User: How does a small protein grip a helical surface where greasy side chains lie among charged ones? The target is a HAMP domain-containing histidine kinase from Lysobacter, and the design is a 70-residue minibinder.

Target: MHHQLQRIQRSAREMEQLIILLLALAKDPARLVKTNKPLSLDALLPQIIDDHQHLTAGKSLQLCLEPPPPCEVHAPPGIVRAAVGNLLRNAIENSDNGRIDIRLQDDATIVIHDPGHGMGPEQISAIYTQMARGGGGRGDSGIGLELISRLCEHFGWRLDLHSDPKHGTTAVLQFTK

Starting binder: MSDIEEFAKDLGEEEIEEVLRRLKEIFRRKVINFARENKDPDEVREFWRVLQRKMDEFEEELRRVLREQQ

Predicted complex (target, then binder):
Amino acid sequence: MHHQLQRIQRSAREMEQLIILLLALAKDPARLVKTNKPLSLDALLPQIIDDHQHLTAGKSLQLCLEPPPPCEVHAPPGIVRAAVGNLLRNAIENSDNGRIDIRLQDDATIVIHDPGHGMGPEQISAIYTQMARGGGGRGDSGIGLELISRLCEHFGWRLDLHSDPKHGTTAVLQFTK
Amino acid sequence: MSDIEEFAKDLGEEEIEEVLRRLKEIFRRKVINFARENKDPDEVREFWRVLQRKMDEFEEELRRVLREQQ
């Protein structure tokens, strides 16, 4: 009972991230870019990680951030928080123990590797189909990926997933500077 | 200002209704998936109730933002 209440509450909080992504998709991308001051990803990424530490409760799982280089982008902080937060949530939910490695590259690429079960070629193909088309999927983890993929189309960002059953999953999200 | 309020600002009624429609579909899918994985009807009802309450809160916030732009 206690574990199911936590799962229920985590699902409710995930929906807050999803509504941000939906609202962002409803806005004009050109307007969003023009009105933003430079955003320091190297300052924001540690805050995002801290905000998600509670999701590791009850797991022998660590979130590890490599010292980030300075990196500025022109993107609204709320969208970055929702997108990166969703990727980090997926990594934590798919992992039972070990280390989630997060790094920022100076070309505005965020890499999140989880030591989870990973996915075979057919599972990866299904995820990419869901990202391209939306709907139809059975799992909850693809909904956020679909919305992030659509944001990437709007903003010129890129989202890639690399996964196999032996090494877990790596999500690669590249913003534009 | 919350992130929801910031990103809802300057959207019209038509855009807000479309966002709410898509969010309600996501909500429905989450409840169905939860029910497939959990056969305890009391836990499914609690899941439904908690998520429905959260949806009502989002809808009220978005509609408040629309009213304040009038």
């Amino acid at each position: 009972m206690h574990h199911q209440l936590q799962r229920i509450q985590r699902s409710a909080r995930e929906m807050e991230q999803l509504i941000i992504l939906l609202l962002a998709l409803a806005k004009d991308p050109a307007r969003l870019v023009k009105t933003n001051k430079p955003l320091s990803l190297d300052a924001l990424l540690p805050q995002i990680i801290d905000d998600h530490q509670h999701l590791t409760a009850g797991k022998s799982l660590q979130l590890c951030l490599e010292p980030p280089p300075p990196c500025e982008v022109h993107a609204p902080p709320g969208i970055v928080r929702a997108a990166v937060g969703n990727l980090l949530r997926n990594a934590i939910e798919n992992s039972d123990n070990g280390r989630i490695d997060i790094r920022l590259q100076d070309d505005a690429t965020i890499v999140i590797h989880d030591p989870g079960h990973g996915m075979g070629p057919e599972q990866i193909s299904a995820i990419y189909t869901q990202m391209a088309r939306g709907g139809g999927g059975r799992g909850d983890s693809g909904i956020g990926l679909e919305l992030i993929s659509r944001l990437c189309e709007h903003f010129g960002w890129r989202l890639d997933l690399h996964s196999d059953p032996k090494h877990g999953t790596t999500a690669v999200l590249q913003f534009t500077k | 200002m919350s992130d929801i309020e910031e990103f809802a600002k300057d959207l019209g009624e038509e855009e807000i209704e479309e966002v709410l429609r898509r969010l309600k579909e996501i909500f429905r899918r989450k409840v169905i998936n939860f029910a497939r994985e959990n056969k305890d009807p009391d836990e499914v009802r609690e899941f439904w109730r908690v998520l429905q309450r959260k949806m009502d809160e989002f809808e009220e916030e978005l509609r408040r933002v629309l009213r304040e732009q009038q």

Advisor: It has to cover nonpolar patches without stranding nearby charges. All structures and effects on binding here are computed by a prediction model, not measured in a laboratory.

User: Each variant makes swaps in the best design so far and is compared with it. What about L23V, K30N, E43W and F47Y?

Advisor: Binder Leu23, in helix 2, rests on target Met15, Ile19 and Leu22, while Lys30 pairs with target Glu14 and Asp140. In helix 3, Glu43 touches target Gln4, and Phe47 target Ile8 and Ser11. The variant is a far poorer predicted binder. Binder Tyr47 gains a hydrogen bond, but Val23 reaches less and Asn30 loses the salt bridges, which may outweigh it.

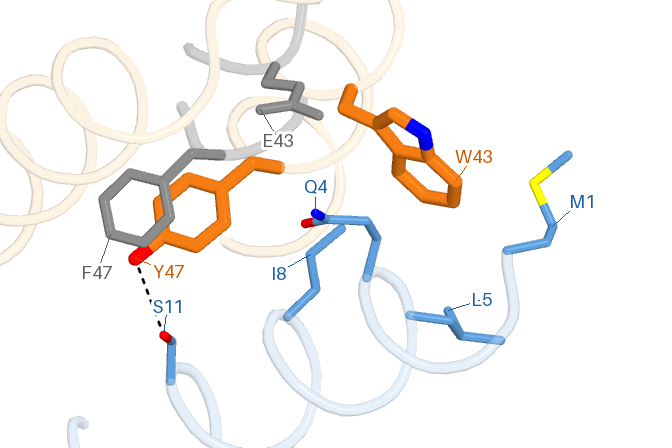
E43W and F47Y near target Gln4, Ile8 and Ser11, with old side chains gray, new ones orange and target residues blue. These views use one predicted model apiece and draw its polar contacts as dashes; some don't hold up in repeat predictions, and the text doesn't count them.

User: And L11W, R22L and R29D?

Advisor: The binder's loop residue Leu11 lies against target Ala26 and Lys27, Arg22 sits near target Arg150, and Arg29 grazes target Ile143. By the model, this one is much less likely to bind. No reliable placement emerges, so contacts cannot explain it.

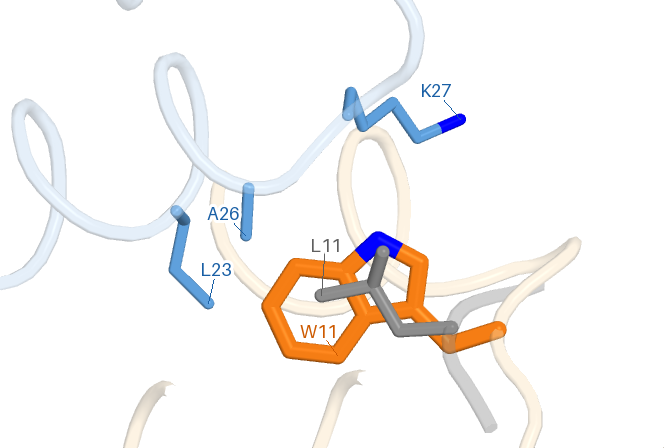
L11W beside target Leu23, Ala26 and Lys27.

User: What happens with F7A, R22E and K54A?

Advisor: Binder Phe7, in helix 1, contacts a patch including target Ile20, Leu23 and Ile79. Binder Arg22 faces the like charge of target Arg150, and Lys54 skims target Ala12. This is a better predicted binder and becomes the best design so far. Binder Glu22 forms a salt bridge with target Arg150, plausibly turning repulsion into attraction. Binder Ala7 keeps a backbone hydrogen bond to target Lys27, and Glu6 gains one to target Gly78. No swap is isolated.

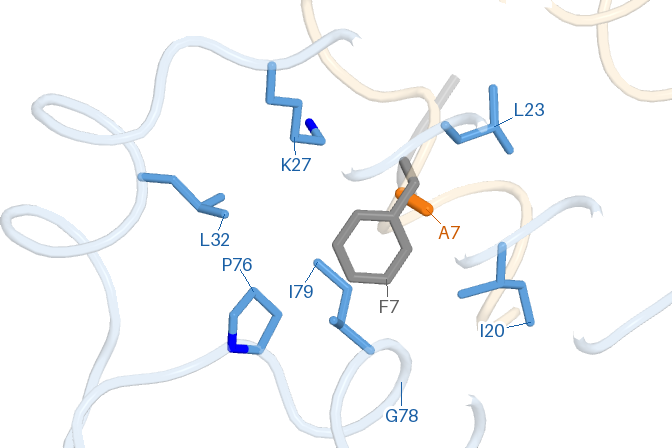
F7A among target Ile20, Leu23, Lys27 and Ile79.

User: How do I26L, K30M, D42R and E43Y fare?

Advisor: Binder Ile26 touches target Met15 and Ile143, Lys30 holds its salt bridges, Asp42 has no lasting partner, and Glu43 meets target Gln4. The variant is about as likely to bind, by the model, and is not kept. Binder Met30 gives up the bridges, while Tyr43 spreads over the target's N-terminus, perhaps compensating.

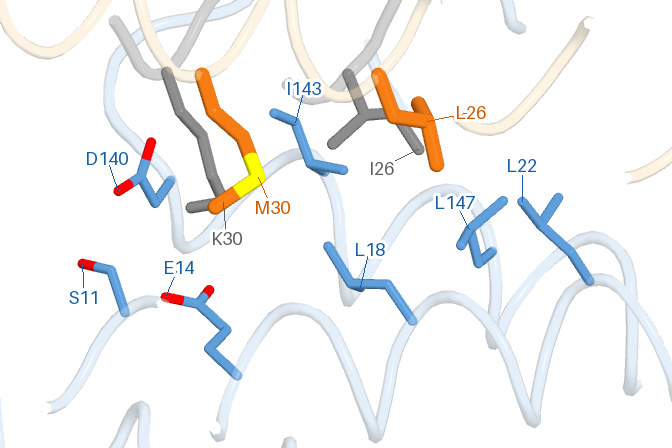
K30M and I26L near target Glu14, Leu22, Asp140 and Ile143.

User: What of I4V, L23A, F34Y and L51N?

Advisor: Binder Ile4 and Leu23 both touch target Ile19, Phe34 covers target Arg7 and Ile8, and Leu51 meets target Ser11. The result is an equally good predicted binder, roughly, and is not adopted. Packing shrinks, but binder Tyr34 and Asn51 hydrogen-bond to target Gln4 and Ser11, possibly offsetting that.

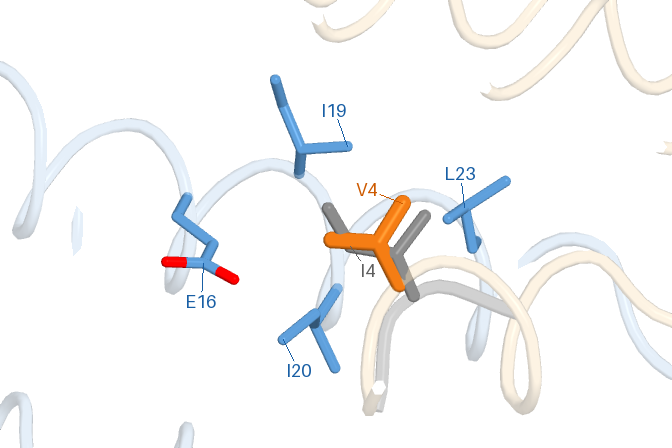
I4V beside target Glu16, Ile19 and Ile20.

User: And E43L, E46A and F58S?

Advisor: These helix 3 residues touch target Gln4, Ile8 and the Met15 to Ile19 stretch, respectively. The model finds it about as likely to bind, so nothing carries forward. Binder Ser58 hardly reaches the target, but Met55 now meets target Met15 and may fill in.

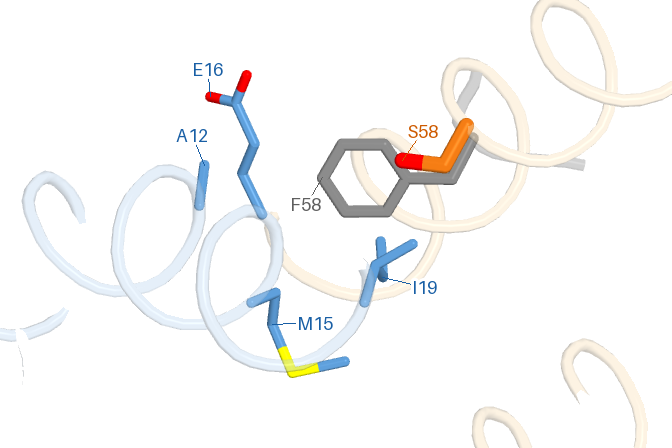
F58S near target Met15, Glu16 and Ile19.

User: Suppose E6R joins E43Y and F58S?

Advisor: Binder Glu6 hydrogen-bonds to the backbone of target Gly78, Glu43 meets target Gln4, and Phe58 covers target Met15 and Ile19. That makes a poorer predicted binder. Binder Arg6 loses the bond and lies near the positive target Lys27. It is the likeliest cause, since the other swaps each appeared in an unchanged outcome.

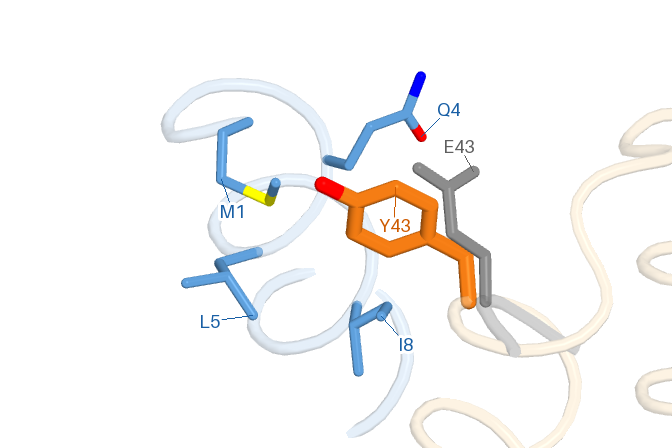
E43Y near target Met1, Gln4 and Ile8.

User: What about A7V, K30A, N33H and F47L?

Advisor: Binder Ala7 touches target Leu23, Lys30 bridges to target Glu14 and Asp140, Asn33 brushes target Asp140, and Phe47 covers target Ile8 and Ser11. By the model, it is less likely to bind. Binder Val7 reaches target Ile79, but Ala30 and Leu47 shed most of their contact, which probably costs more.

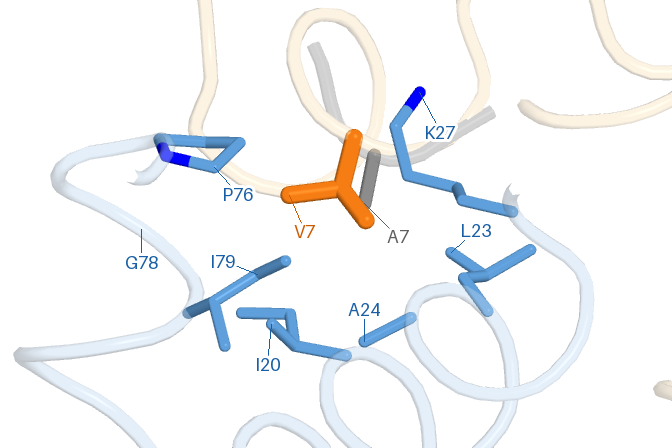
A7V beside target Leu23, Ala24 and Ile79.

User: And E15M, E22I, L23F and K30R?

Advisor: Along binder helix 2, Glu15 touches target Ala26, Glu22 pairs with target Arg150, Leu23 rests on target Met15, Ile19 and Leu22, and Lys30 pairs with target Glu14 and Asp140. A far poorer predicted binder results. Binder Arg30 keeps the bridge to target Glu14, but Ile22 cannot pair with target Arg150, and Phe23 may crowd its site.

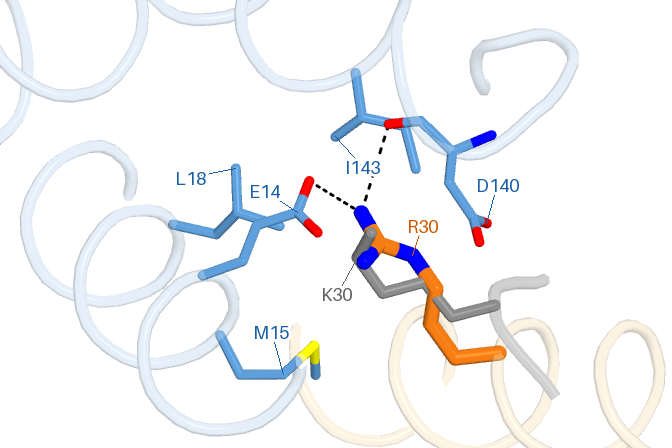
K30R near target Glu14 and Asp140.

User: What do E6N, R29S, K30Q and L62N do?

Advisor: Binder Glu6 and Arg29 hydrogen-bond to the target backbone at Gly78 and Gly137, Lys30 has its salt bridges, and Leu62 covers target Ile19 and Leu23. The variant is far less likely to bind, by the model. It has no dependable pose; perhaps too many anchors change together.

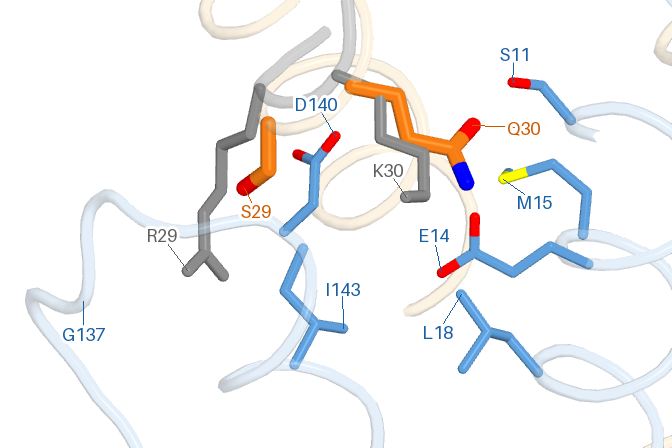
K30Q and R29S, overlaid on the earlier design's pose, near target Glu14, Gly137 and Asp140.

User: How about V19L, L51D and F58L?

Advisor: Binder Val19 touches target Leu22 and Leu23, Leu51 target Ser11, and Phe58 target Met15, Glu16 and Ile19. This is a much poorer predicted binder. Binder Leu19 keeps the same partners, while Asp51 hydrogen-bonds to target Ser11 and presses on target Met15. Asparagine was tolerated at that position, so burying a charge may be the problem.

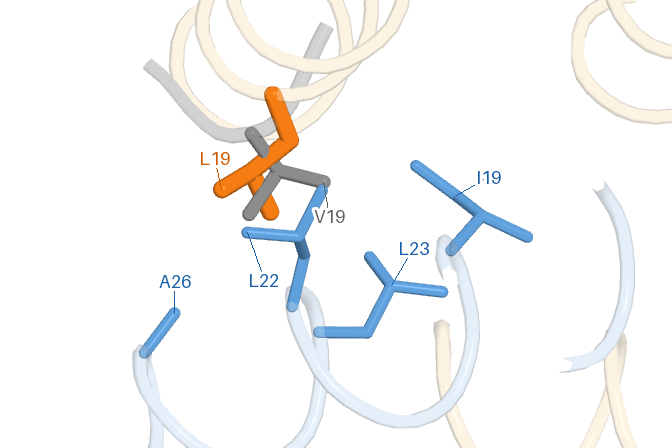
V19L beside target Leu22 and Leu23.

User: And E6Q, A8R and L11Y?

Advisor: Binder Glu6 bonds to target Gly78, Ala8 touches target Leu23, and Leu11 sits on target Leu23, Ala26 and Lys27. The model makes it far less likely to bind. Its position is unresolved, as with L11W, hinting that rings fit badly at binder position 11.

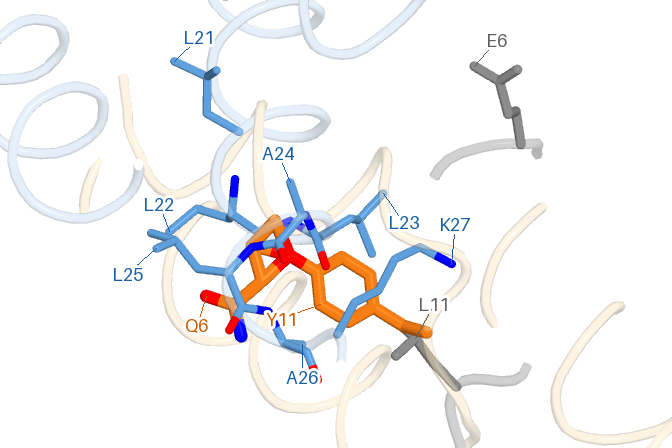
L11Y and E6Q, overlaid on the earlier design's pose, near target Leu23, Ala26 and Lys27.

User: What comes of I4K, R29Q and K30Y?

Advisor: Binder Ile4 lies on target Glu16, Ile19 and Ile20, Arg29 meets target Gly137 and Ile143, and Lys30 pairs with target Glu14 and Asp140. The variant is a far poorer predicted binder. No trustworthy complex appears, though lysine would plausibly suit those isoleucines poorly.

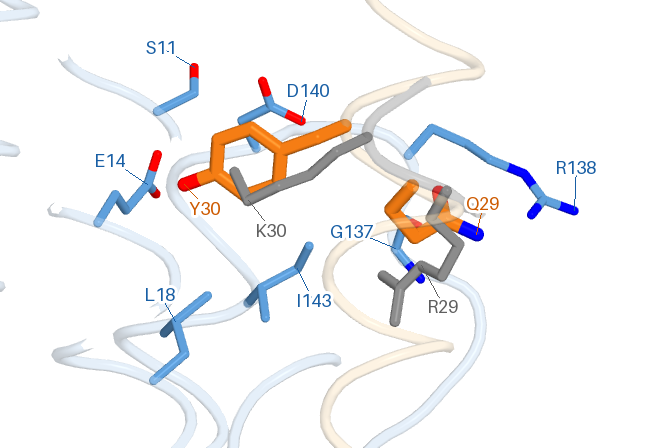
K30Y and R29Q, overlaid on the earlier design's pose, near target Glu14, Asp140 and Ile143.

User: And I16L, E43Q and L62H?

Advisor: Binder Ile16 grazes target Leu23, Glu43 meets target Gln4, and Leu62 covers target Ile19 and Leu23. It is much less likely to bind, by the model. Binder Gln43 adds a hydrogen bond to target Arg7, but His62 leaves the nonpolar patch, probably the larger effect.

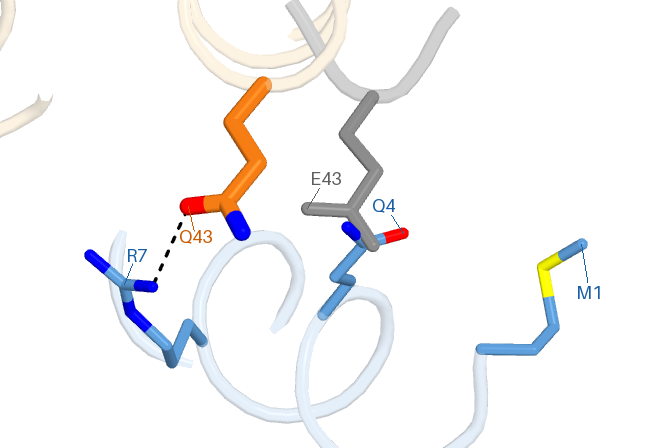
E43Q near target Gln4 and Arg7.

User: What about D3Q, I4H, V19I and E43Q?

Advisor: Binder Asp3 pairs with target Arg81, Ile4 and Val19 cover the stretch from target Glu16 to Leu23, and Glu43 meets target Gln4. They give a much poorer predicted binder. The pose is uncertain; losing helix 1's salt bridge and nonpolar packing together is one possible reason.

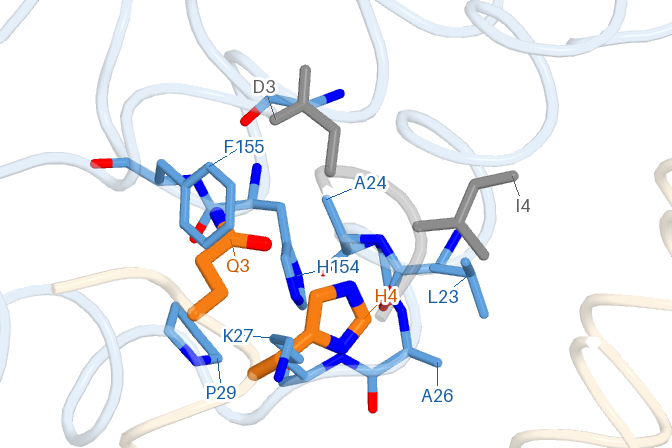
I4H and D3Q, overlaid on the earlier design's pose, with target Leu23, Lys27, His154 and Phe155.

User: And I4W, I16W, I26Y and E37W?

Advisor: Binder Ile4 touches target Ile19 and Ile20, Ile16 skims target Leu23, Ile26 meets target Met15 and Ile143, and Glu37 pairs with target Arg7. By the model, this variant is far less likely to bind. It finds no convincing placement, perhaps because the rings overfill the interface.

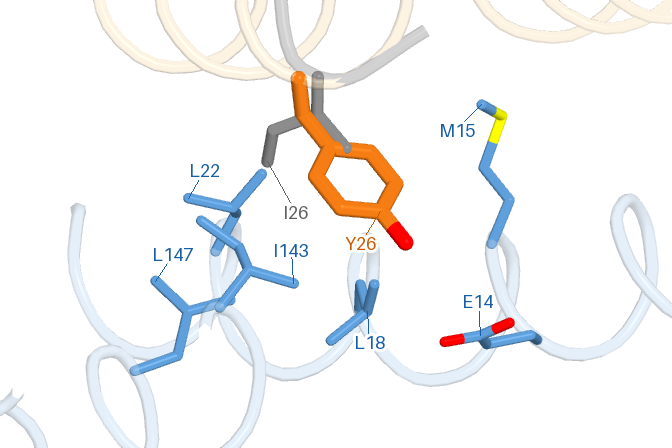
I26Y near target Met15, Leu22 and Ile143.

User: What happens with A7V, K9E, F27R and E43D?

Advisor: Binder Ala7 touches target Leu23, Lys9 makes a backbone hydrogen bond with target Lys27, Phe27 grazes target Met15, and Glu43 meets target Gln4. This is a better predicted binder and becomes the best design so far. Binder Val7 reaches target Ile79, and although Glu9 has no lasting contact, Asp10 now pairs with target Lys27. Both gains may help, but A7V also appeared in a poorer variant, so it cannot take the credit alone.

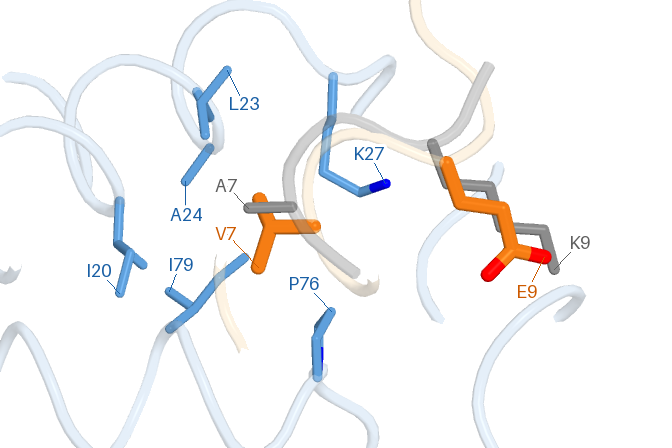
A7V and K9E near target Leu23, Lys27 and Ile79.

User: And D3L, L23T, F58Y and L62K?

Advisor: Binder Asp3 pairs with target Arg81, Leu23 and Phe58 cover target Met15 and Ile19, and Leu62 touches target Leu23. The outcome is a far poorer predicted binder. Binder Leu3 loses the salt bridge, Thr23 and Tyr58 leave target Met15, and Lys62 disengages, so charge pairing and packing probably both suffer.

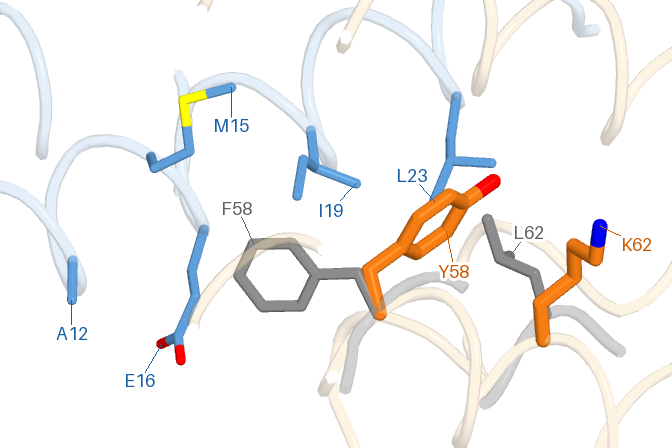
F58Y and L62K near target Met15, Ile19 and Leu23.

User: Which design is best overall?

Advisor: The one carrying F7V, K9E, R22E, F27R, E43D and K54A. It is a better predicted binder than the start, with a confidently modelled interface.

Final binder: MSDIEEVAEDLGEEEIEEVLRELKEIRRRKVINFARENKDPDDVREFWRVLQRAMDEFEEELRRVLREQQ

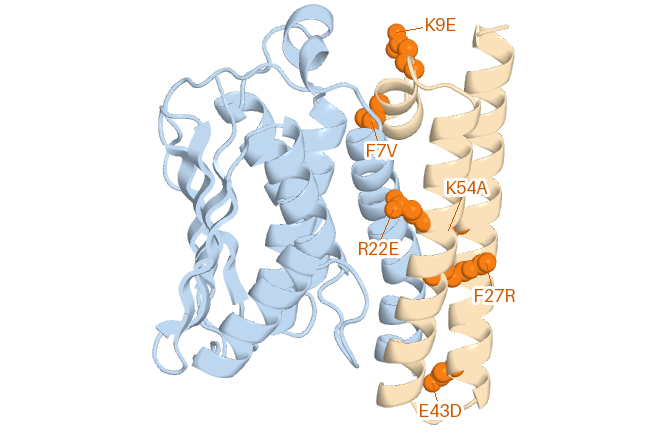
The final complex, with the target pale blue, the binder pale orange and side chains that differ from the start as orange spheres.

User: So what does this target want?

Advisor: The predictions favor moderate nonpolar side chains at binder positions 4, 7, 11, 19, 23, 26 and 62, covering target Met15, Ile19, Ile20, Leu22, Leu23 and Ile143, with binder Phe47 over target Ile8. Around these they favor matched charges: binder Asp3, Asp10, Glu22 and Glu37 facing target Arg81, Lys27, Arg150 and Arg7, and binder Arg29 and Lys30 facing target Glu146 and Glu14.

Because swaps come in groups, single positions remain uncertain, and binder Leu23, Lys30 and Phe58 can each be replaced in some combinations without predicted loss. The predictions argue against rings at binder positions 4 and 11, polar residues at 62, a negative charge at 51, and a positive charge facing target Arg150.